Client: Which surface of the target, a bacterial DAK2 domain-containing protein, does this antibody Fv cover?

Target: MQSFPNAGGGAIVEAMAARIVENKAYLSEIDGKIGDGDHGVNMAKGFGMAAERLKGRDASLAEAFALLGEVLMGEIGGSMGPLYGMTFTEFAEAIEGREAIDAALFSTMLHKGL

Starting Fv: VH: QVQLQHSGGGLEQPGGSLRISCAASGFNLEFHPMSWVRQAPGKGLQWVSTIGIVGSIIHYADSVRGRFTVSRDTSKNMVYLQMNSLRVEDTALYYCVKGQFRFLFWGQGTLVTVSS VL: DIQMTQSPATLSVSPGETVTLSCRASQSIGDRLAWYRHKAGQAPMILVSGASGRASGAPARFSGSGYGTEFTLTITSLQSEDFAVYYCLQYNLFTWTFGQGTKVEVK

Folding the sequences together gives this model.
């Protein structure tokens, strides 16, 4: 898709969480070669917590990323939580109020945050 | 349309207590962090407190820590600032603000005056 | 504690001029800096965040620059509503500090 709506975008974060949880061992293996070895576990925990709080709610993408950012900053240990958390929170604040989100911009912002 | 409606300001004596409130409309507090910022007469802006979406994100300026408590009631879409052990230097116009790092939308403020 | 120092304290200028305001941090804050315009009797308005990102709704005549400890806000072709007090805000890692403000007034 070239663009997608902000409204109902919480489902995107839930889908991302499912994929991250499915791949946490691989992400931890990569982190172990570069860092402290727990980025994958922390990312899976953070996305999982955010997805659980989004379940059954009608959240926009901006709202879902704000929640995700706060979970990563405030409830997940490790050195990368504050970094990724601030990135997601800043992106959430940047897209707040937009009806449509450019897929290329979205992909670029997520890539920079990960 | 986003609106932030203030209430609860007024005059108090040093050592007293006061609670100021902010009613949010046009968005759901459940997913939006909120901040308090104040401006003393003739002075600049000063950040006071921030309350996040999750319970572990609550922060205070050093000048108010231990005396002020920020809270929210998402069922009523309200943010509160409980101010205890008030001091003359707490006299200010208090803004309720939508935002955590970027203060995106500001209420019109409520005046708190502390004098003996 | 991070201190934010703004300069100049006051600018007296005419409409249509280009002005540059400065903000200095006592330690590196990366790009976590915002600029606000505050007219008397109104709520402050965000102009720039992330040091150089113009906020939605902010006029195109505002631009920000800087990284680390030195930051500027440039206002090209100053309009009547731009005679106000300008604040920088650092928001690095759960700390928030406003500068003391720069007053831009009509000459």
């Amino acid at each position: 898709m070239q663009s997608f709506p902000n409204a109902g975008g919480g489902a995107i974060v839930e889908a991302m969480a499912a994929r991250i949880v499915e791949n946490k061992a691989y992400l931890s293996e990569i982190d172990g070669k570069i860092g402290d070895g727990d980025h994958g576990v922390n990312m899976a925990k953070g996305f999982g917590m955010a997805a659980e709080r989004l379940k059954g709610r009608d959240a926009s993408l901006a709202e879902a990323f704000a929640l995700l950012g706060e979970v990563l900053m405030g409830e997940i240990g490790g050195s990368m939580g504050p970094l990724y958390g601030m990135t997601f929170t800043e992106f959430a604040e940047a897209i707040e109020g937009r009806e449509a989100i450019d897929a290329a911009l979205f992909s670029t912002m997520l890539h920079k945050g990960l | 349309q986003v609106q932030l409606q203030h209430s609860g300001g007024g005059l108090e004596q040093p050592g007293g207590s006061l609670r100021i409130s902010c009613a949010a409309s046009g968005f759901n507090l459940e997913f939006h962090p909120m901040s308090w910022v104040r401006q003393a007469p003739g002075k600049g802006l000063q950040w006071v407190s921030t309350i996040g979406i999750v319970g572990s994100i609550i922060h205070y300026a050093d000048s108010v820590r231990g005396r002020f408590t920020v809270s929210r009631d998402t069922s009523k879409n309200m943010v509160y600032l409980q101010m205890n052990s008030l001091r003359v230097e707490d006299t200010a116009l208090y803004y309720c603000v939508k935002g955590q790092f970027r203060f995106l939308f500001w209420g019109q403020g409520t005046l708190v005056t502390v004098s003996s | 504690d991070i201190q934010m120092t703004q300069s100049p304290a006051t600018l007296s200028v005419s409409p249509g001029e280009t002005v540059t305001l400065s903000c200095r941090a006592s330690q590196s804050i990366g790009d976590r800096l915002a600029w606000y315009r505050h007219k008397a009797g109104q709520a402050p308005m965000i102009l720039v965040s992330g040091a150089s990102g113009r906020a939605s709704g902010a006029p195109a005549r505002f631009s920000g620059s800087g990284y680390g400890t030195e930051f500027t806000l440039t206002i090209t072709s100053l309009q009547s509503e731009d005679f106000a007090v300008y604040y920088c805000l650092q928001y690095n890692l759960f700390t928030w500090t406003f500068g003391q403000g720069t007053k831009v007034e009509v000459k």

Consultant: It covers a mostly helical face where glutamates such as E63, E70 and E93 lie among hydrophobic residues such as L67, M73 and M86, with R57 on a loop. Antibody residues carry VH or VL, numbered sequentially along each chain; unprefixed residues are the target's. All structures and binding effects here are computed, not measured. Each candidate is compared with the baseline, the best design so far.

Client: What does VH S56T do in CDR-H2?

Consultant: It is predicted to be tolerated, leaving the baseline in place. Serine hydrogen-bonds to the G74 backbone, whereas threonine, with its extra methyl, packs against G74. The exchange looks about even.

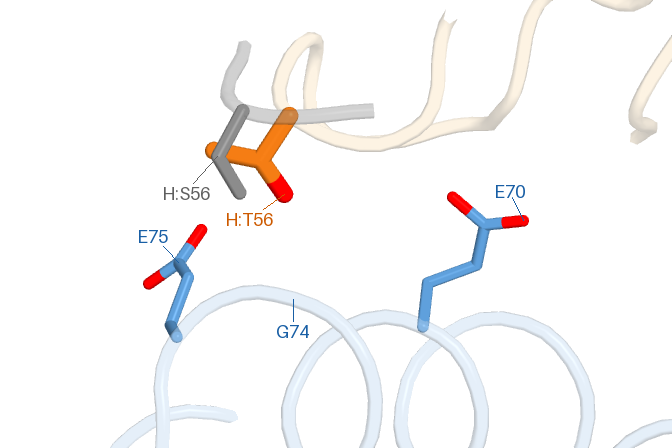
VH S56T near E70, G74 and E75, with the old side chain gray, the new one orange and target residues blue. These views use one predicted model apiece and draw its polar contacts as dashes; a bond that most other predictions lack is treated as absent in the text.

Client: And VH F31L, S56A and K98R with VL F94Y?

Consultant: Binding is expected to stay about level. In CDR-H1, VH L31 keeps only A59 and E63 from the ring's broader patch. VH A56 cannot donate serine's hydrogen bond, VH R98 loses lysine's salt bridge to E96, and VL Y94 still meets M73. New contacts elsewhere, including VH V54 against R53, may compensate.

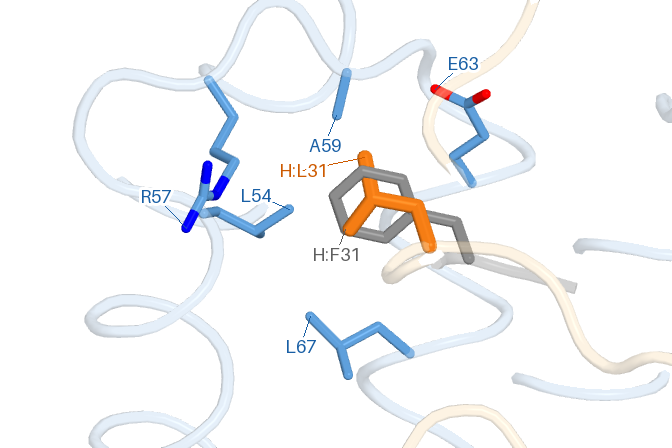
VH F31L beside L54, R57, A59, E63 and L67.

Client: How about VH H32K and Q100G?

Consultant: The pair is predicted to diminish binding. VH K32 trades histidine's hydrogen bond and packing at E63 for a salt bridge with E96. In CDR-H3, glycine gives up glutamine's bonds to E70 and E93. The new bridge apparently cannot cover those losses.

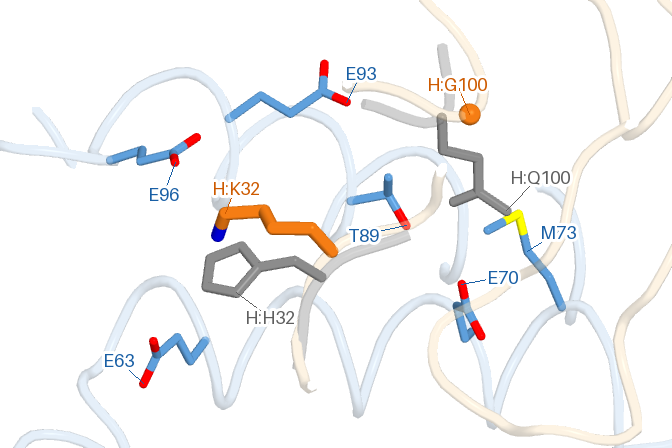
VH H32K and Q100G with E63, E70, M73, T89, E93 and E96.

Client: What happens with VH E30I and G52I?

Consultant: They are predicted to be severely damaging, and no reliable complex emerges. Isoleucine cannot reproduce the salt bridge from VH E30 to R57, and a branched side chain at VH 52, where glycine grazes E70, may crowd CDR-H2. Either could be responsible.

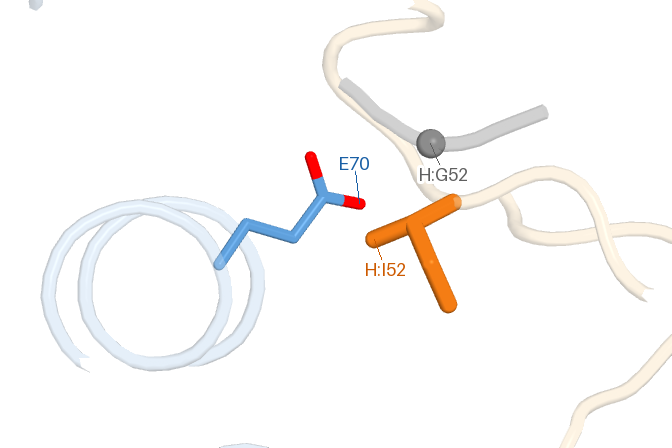
VH G52I near E70.

Client: What of VH F31Y, P33L and I53V with VL Y91M?

Consultant: This set is expected to hurt. VH Y31 loses L54, R57 and L67, the shorter VH V53 loses A66, and neither VH L33 nor VL M91 finds a steady partner. VH H32 also lets go of E63, so the CDR-H1 grip seems to loosen despite gains elsewhere.

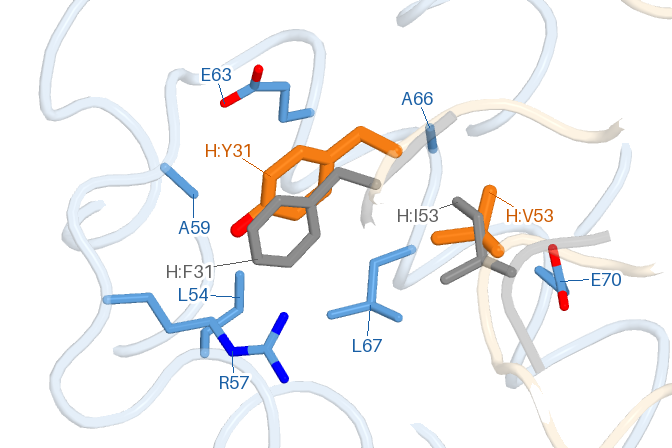
VH F31Y and I53V among L54, R57, A59, E63, A66, L67 and E70.

Client: And VH L104V alone, in CDR-H3?

Consultant: Predicted binding hardly changes. Valine is too short to keep leucine's packing on E93, which suggests that contact is dispensable.

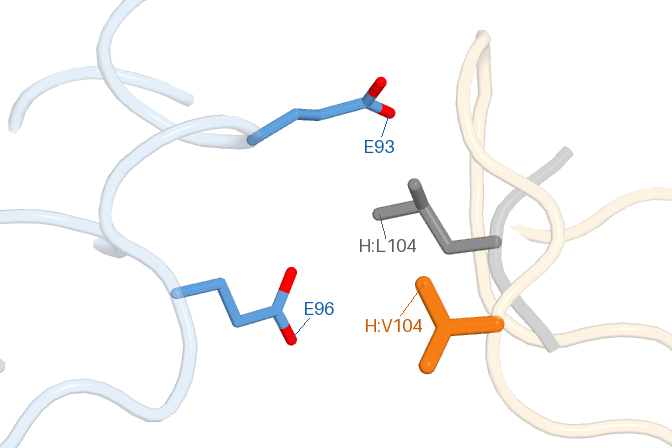
VH L104V near E93 and E96.

Client: Does VH R102Y, in the same loop, matter?

Consultant: It is predicted to be tolerated. Arginine packs on E93 and makes a backbone hydrogen bond with it, while tyrosine has no stable contact. VH F101 moves against E93 and VH S56 bonds to E75, perhaps making up the difference.

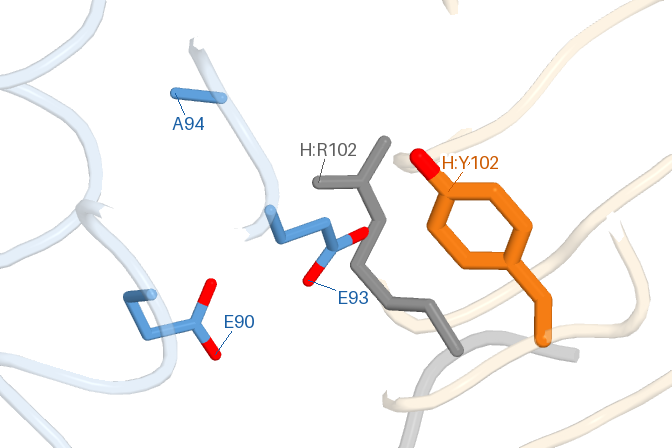
VH R102Y near E90, E93 and A94.

Client: Suppose we combine VH I53V, V54L and R102Q with VL F94R?

Consultant: They are expected neither to help nor to hurt. VH 53 and 54 lose their backbone bonds to E70 but keep packing there, and the longer leucine reaches R53 and L67. VH Q102 preserves the E93 contacts, and VL R94 still lies against M73, probably through its aliphatic stem.

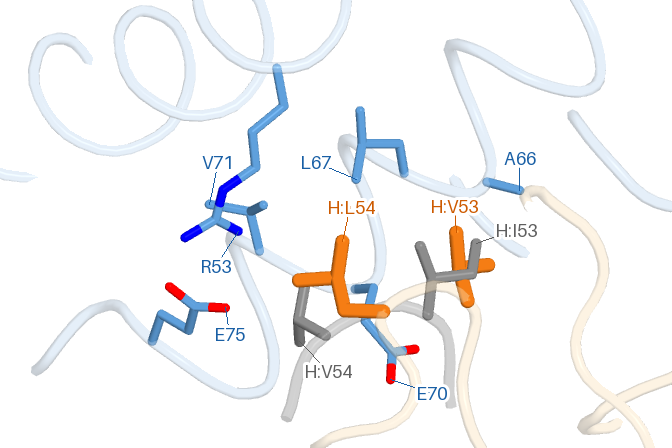
VH V54L and I53V with R53, A66, L67, E70, V71 and E75.

Client: What about VH H32L, S56T, I57D and R102N?

Consultant: Together they are predicted to diminish binding sharply, leaving no trustworthy pose. Leucine cannot make histidine's hydrogen bond to E63, and aspartate puts negative charge where isoleucine packed on E70 and G74. Both are plausible causes, whereas VH S56T alone looks harmless.

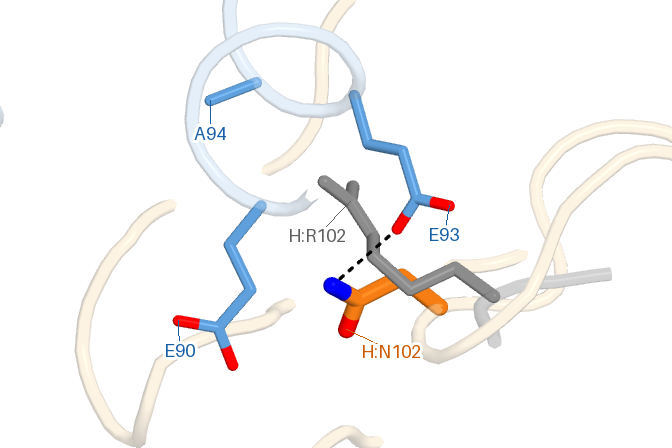
VH R102N near E90, E93 and A94.

Client: And reversing a charge with VH R102E?

Consultant: The reversal is predicted to be tolerated. Glutamate retains the packing and backbone bond at E93 despite their like charges. In this baseline, the position seems fairly indifferent to side-chain chemistry.

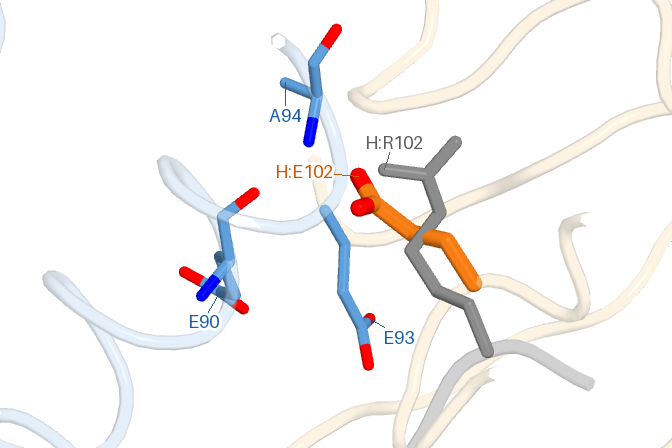
VH R102E near E90, E93 and A94.

Client: How do VH G55E, Q100R, F103S and L104P fare?

Consultant: They are predicted to boost binding and become the baseline. In CDR-H2, VH E55 forms a salt bridge with R53 where glycine had no partner, although it also sits near E75. VH R100 replaces glutamine's hydrogen bonds with a salt bridge to E70. VH S103 only brushes E93, and VH P104 loses leucine's packing there. Charge pairing may explain the gain, but no mutation is isolated.

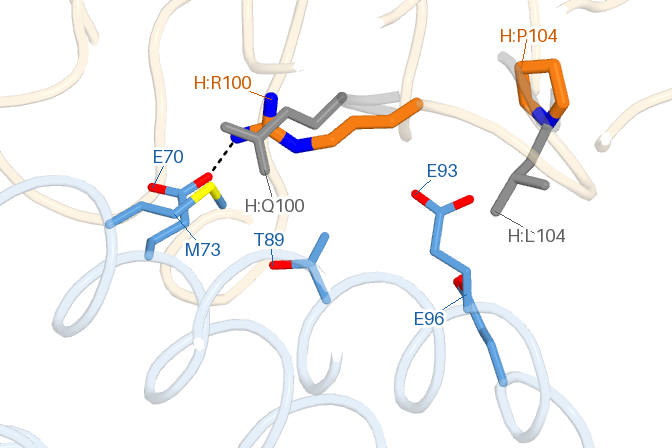
VH Q100R and L104P with E70, M73, T89, E93 and E96.

Client: What does VH F31L do by itself on this baseline?

Consultant: It is predicted to be advantageous and is carried forward. Leucine touches just A59 and E63, dropping L54, R57 and L67, while VH E30 gains packing on R57 and VH V54 on E75. The smaller side chain may let its neighbors settle, though the contacts alone do not explain the gain.

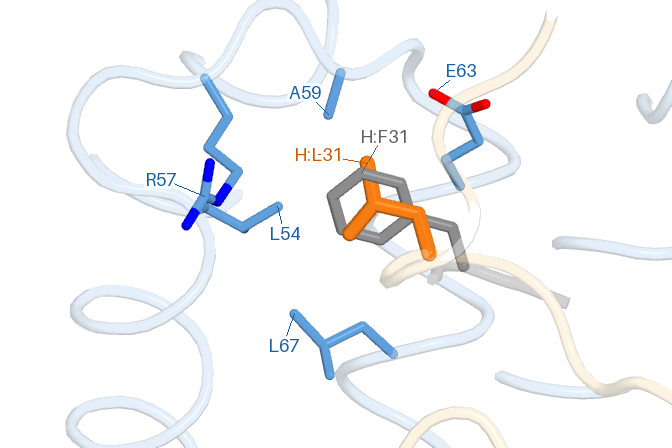
VH F31L beside L54, R57, A59, E63 and L67.

Client: And VH N28T, E30Y, L31Y and S103T?

Consultant: That combination is predicted to be damaging. VH Y30 swaps the R57 salt bridge for a hydrogen bond, and VH I53 loses its backbone bond to R53. VH T28 has no steady contact, while VH Y31 adds L54 and VH T103 bonds to E96. The lost charge pair may outweigh these additions.

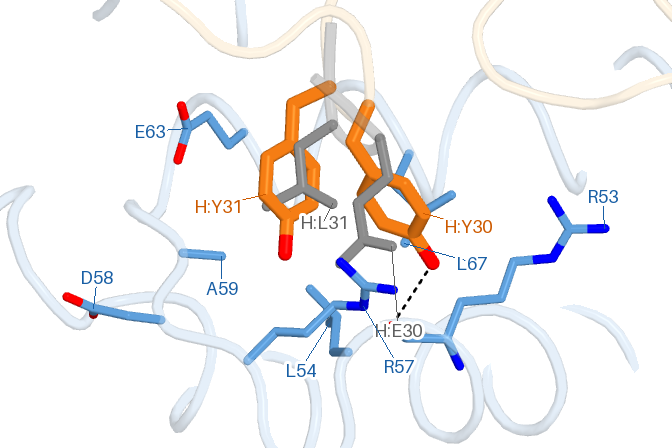
VH L31Y and E30Y with R53, L54, R57, D58, A59, E63 and L67.

Client: What about VH L31K, I53A and F101Y with VL F94Y?

Consultant: Expect them to hurt badly, as the prediction gives no dependable binding mode. Alanine removes most of the side chain that covers A66, L67 and E70, and lysine brings positive charge near R57. Both are suspects, but the four effects cannot be separated.

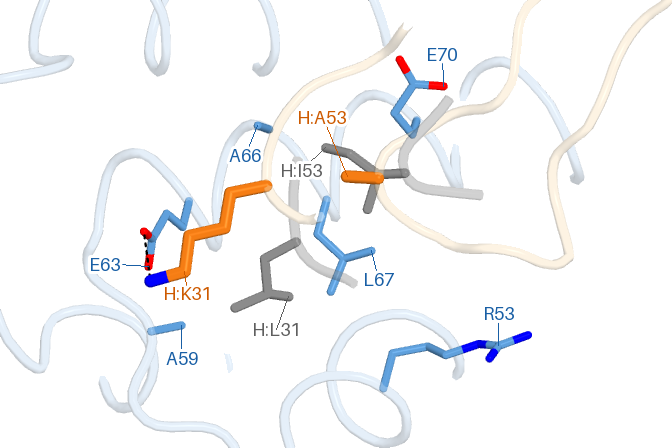
VH I53A and L31K with R53, A59, E63, A66, L67 and E70.

Client: How does VH R102K compare?

Consultant: It is predicted to diminish binding. Arginine now packs on E96, close to the like-charged R98. Lysine keeps the packing and avoids that proximity, so the contacts do not account for the decline.

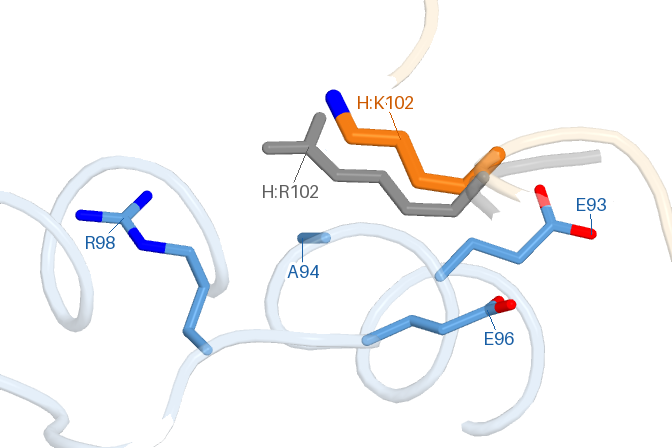
VH R102K near E93, A94, E96 and R98.

Client: And VH N28A with VL G30S, in CDR-H1 and CDR-L1?

Consultant: The pair is expected to help and joins the baseline. VH N28 only skims R57, and neither new residue touches the target steadily. VH L31 gains packing on R57, so the benefit may be indirect, through loop shape.

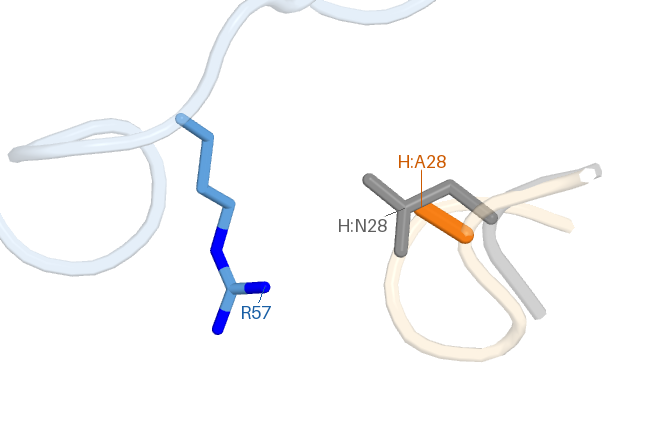
VH N28A near R57.

Client: What comes of VH L31I and S56D with VL G50D and L93E?

Consultant: Predicted binding diminishes drastically, with no credible pose. Three new carboxylates face an acidic surface: VH 56 was hydrogen-bonded to E75, VL 50 lay near E93, and VL 93 packed on M86. Repulsion is a likely factor, though isoleucine could also disturb the fit at VH 31.

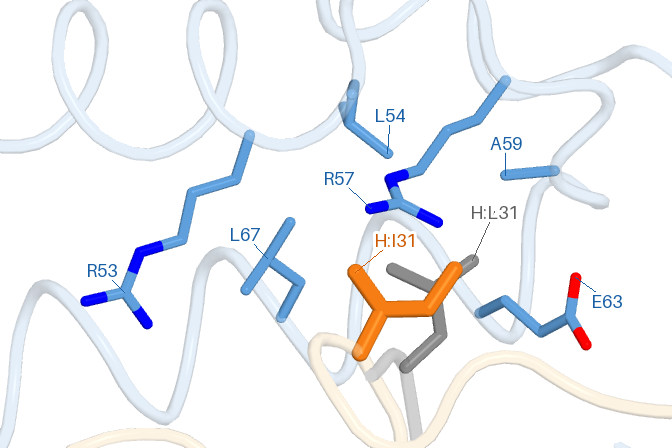
VH L31I with R53, L54, R57, A59, E63 and L67.

Client: And VH S56P with VL D31S?

Consultant: These are predicted to be damaging. Proline packs on G74 and E75 but lacks serine's hydroxyl for bonding to E75. In CDR-L1, serine forfeits aspartate's salt bridge with K112. Either polar loss could matter.

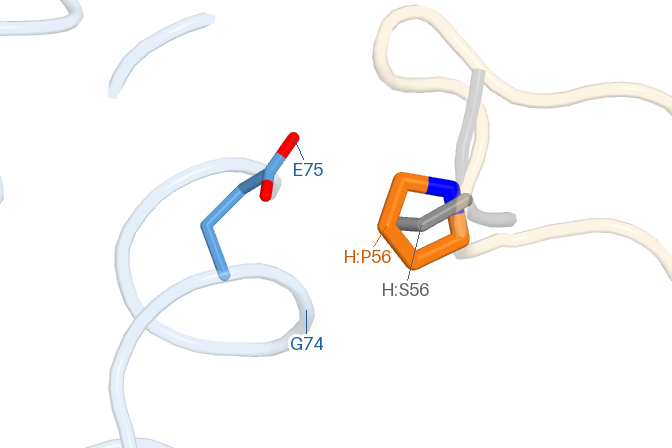
VH S56P beside G74 and E75.

Client: Which design is best overall?

Consultant: The one carrying VH N28A, F31L, G55E, Q100R, F103S and L104P with VL G30S. It is predicted to bind far better than the start, with a confidently modelled interface.

Final Fv: VH: QVQLQHSGGGLEQPGGSLRISCAASGFALELHPMSWVRQAPGKGLQWVSTIGIVESIIHYADSVRGRFTVSRDTSKNMVYLQMNSLRVEDTALYYCVKGRFRSPFWGQGTLVTVSS VL: DIQMTQSPATLSVSPGETVTLSCRASQSISDRLAWYRHKAGQAPMILVSGASGRASGAPARFSGSGYGTEFTLTITSLQSEDFAVYYCLQYNLFTWTFGQGTKVEVK

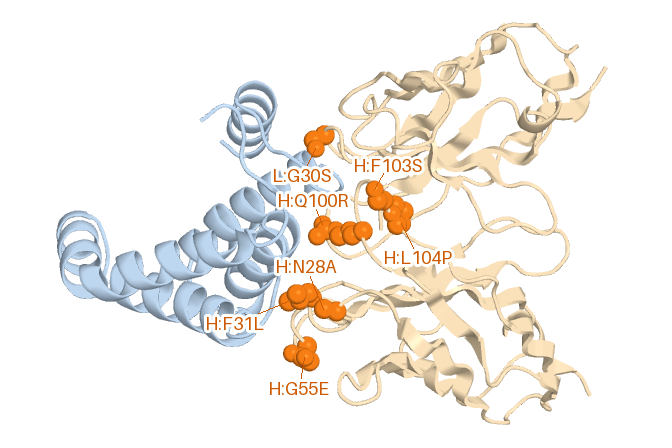
The whole final complex, with the target pale blue, the binder pale orange and side chains that differ from the start as orange spheres.

Client: So what does this target want from a binder?

Consultant: The predictions favor a hydrophobic center ringed by matched polar partners. VH I53, V54 and I57 surround E70, with VH I53 also covering A66 and L67. VH F101 lies across T89, A92, E93 and E96, while VL L93 and F94 meet M86 and M73. At VH 31, leucine is preferred to phenylalanine in the later baseline.

Around that center, they favor acids at VH 30, VH 55 and VL 31, facing R57, R53 and K112, and VL R32 facing E90. Hydrogen-bond donors suit VH 32, VH 56 and VL 91, opposite E63, E75 and E93. VH 102 is permissive early, but later favors arginine over lysine. The VH R100 bridge to E70 does not persist in the final model.

They argue against bulk at VH 52, alanine at VH 53, losing the rim's salt bridges, and acids at VH 56, VH 57, VL 50 or VL 93. Those warnings come from combined mutations, so each remains an inference.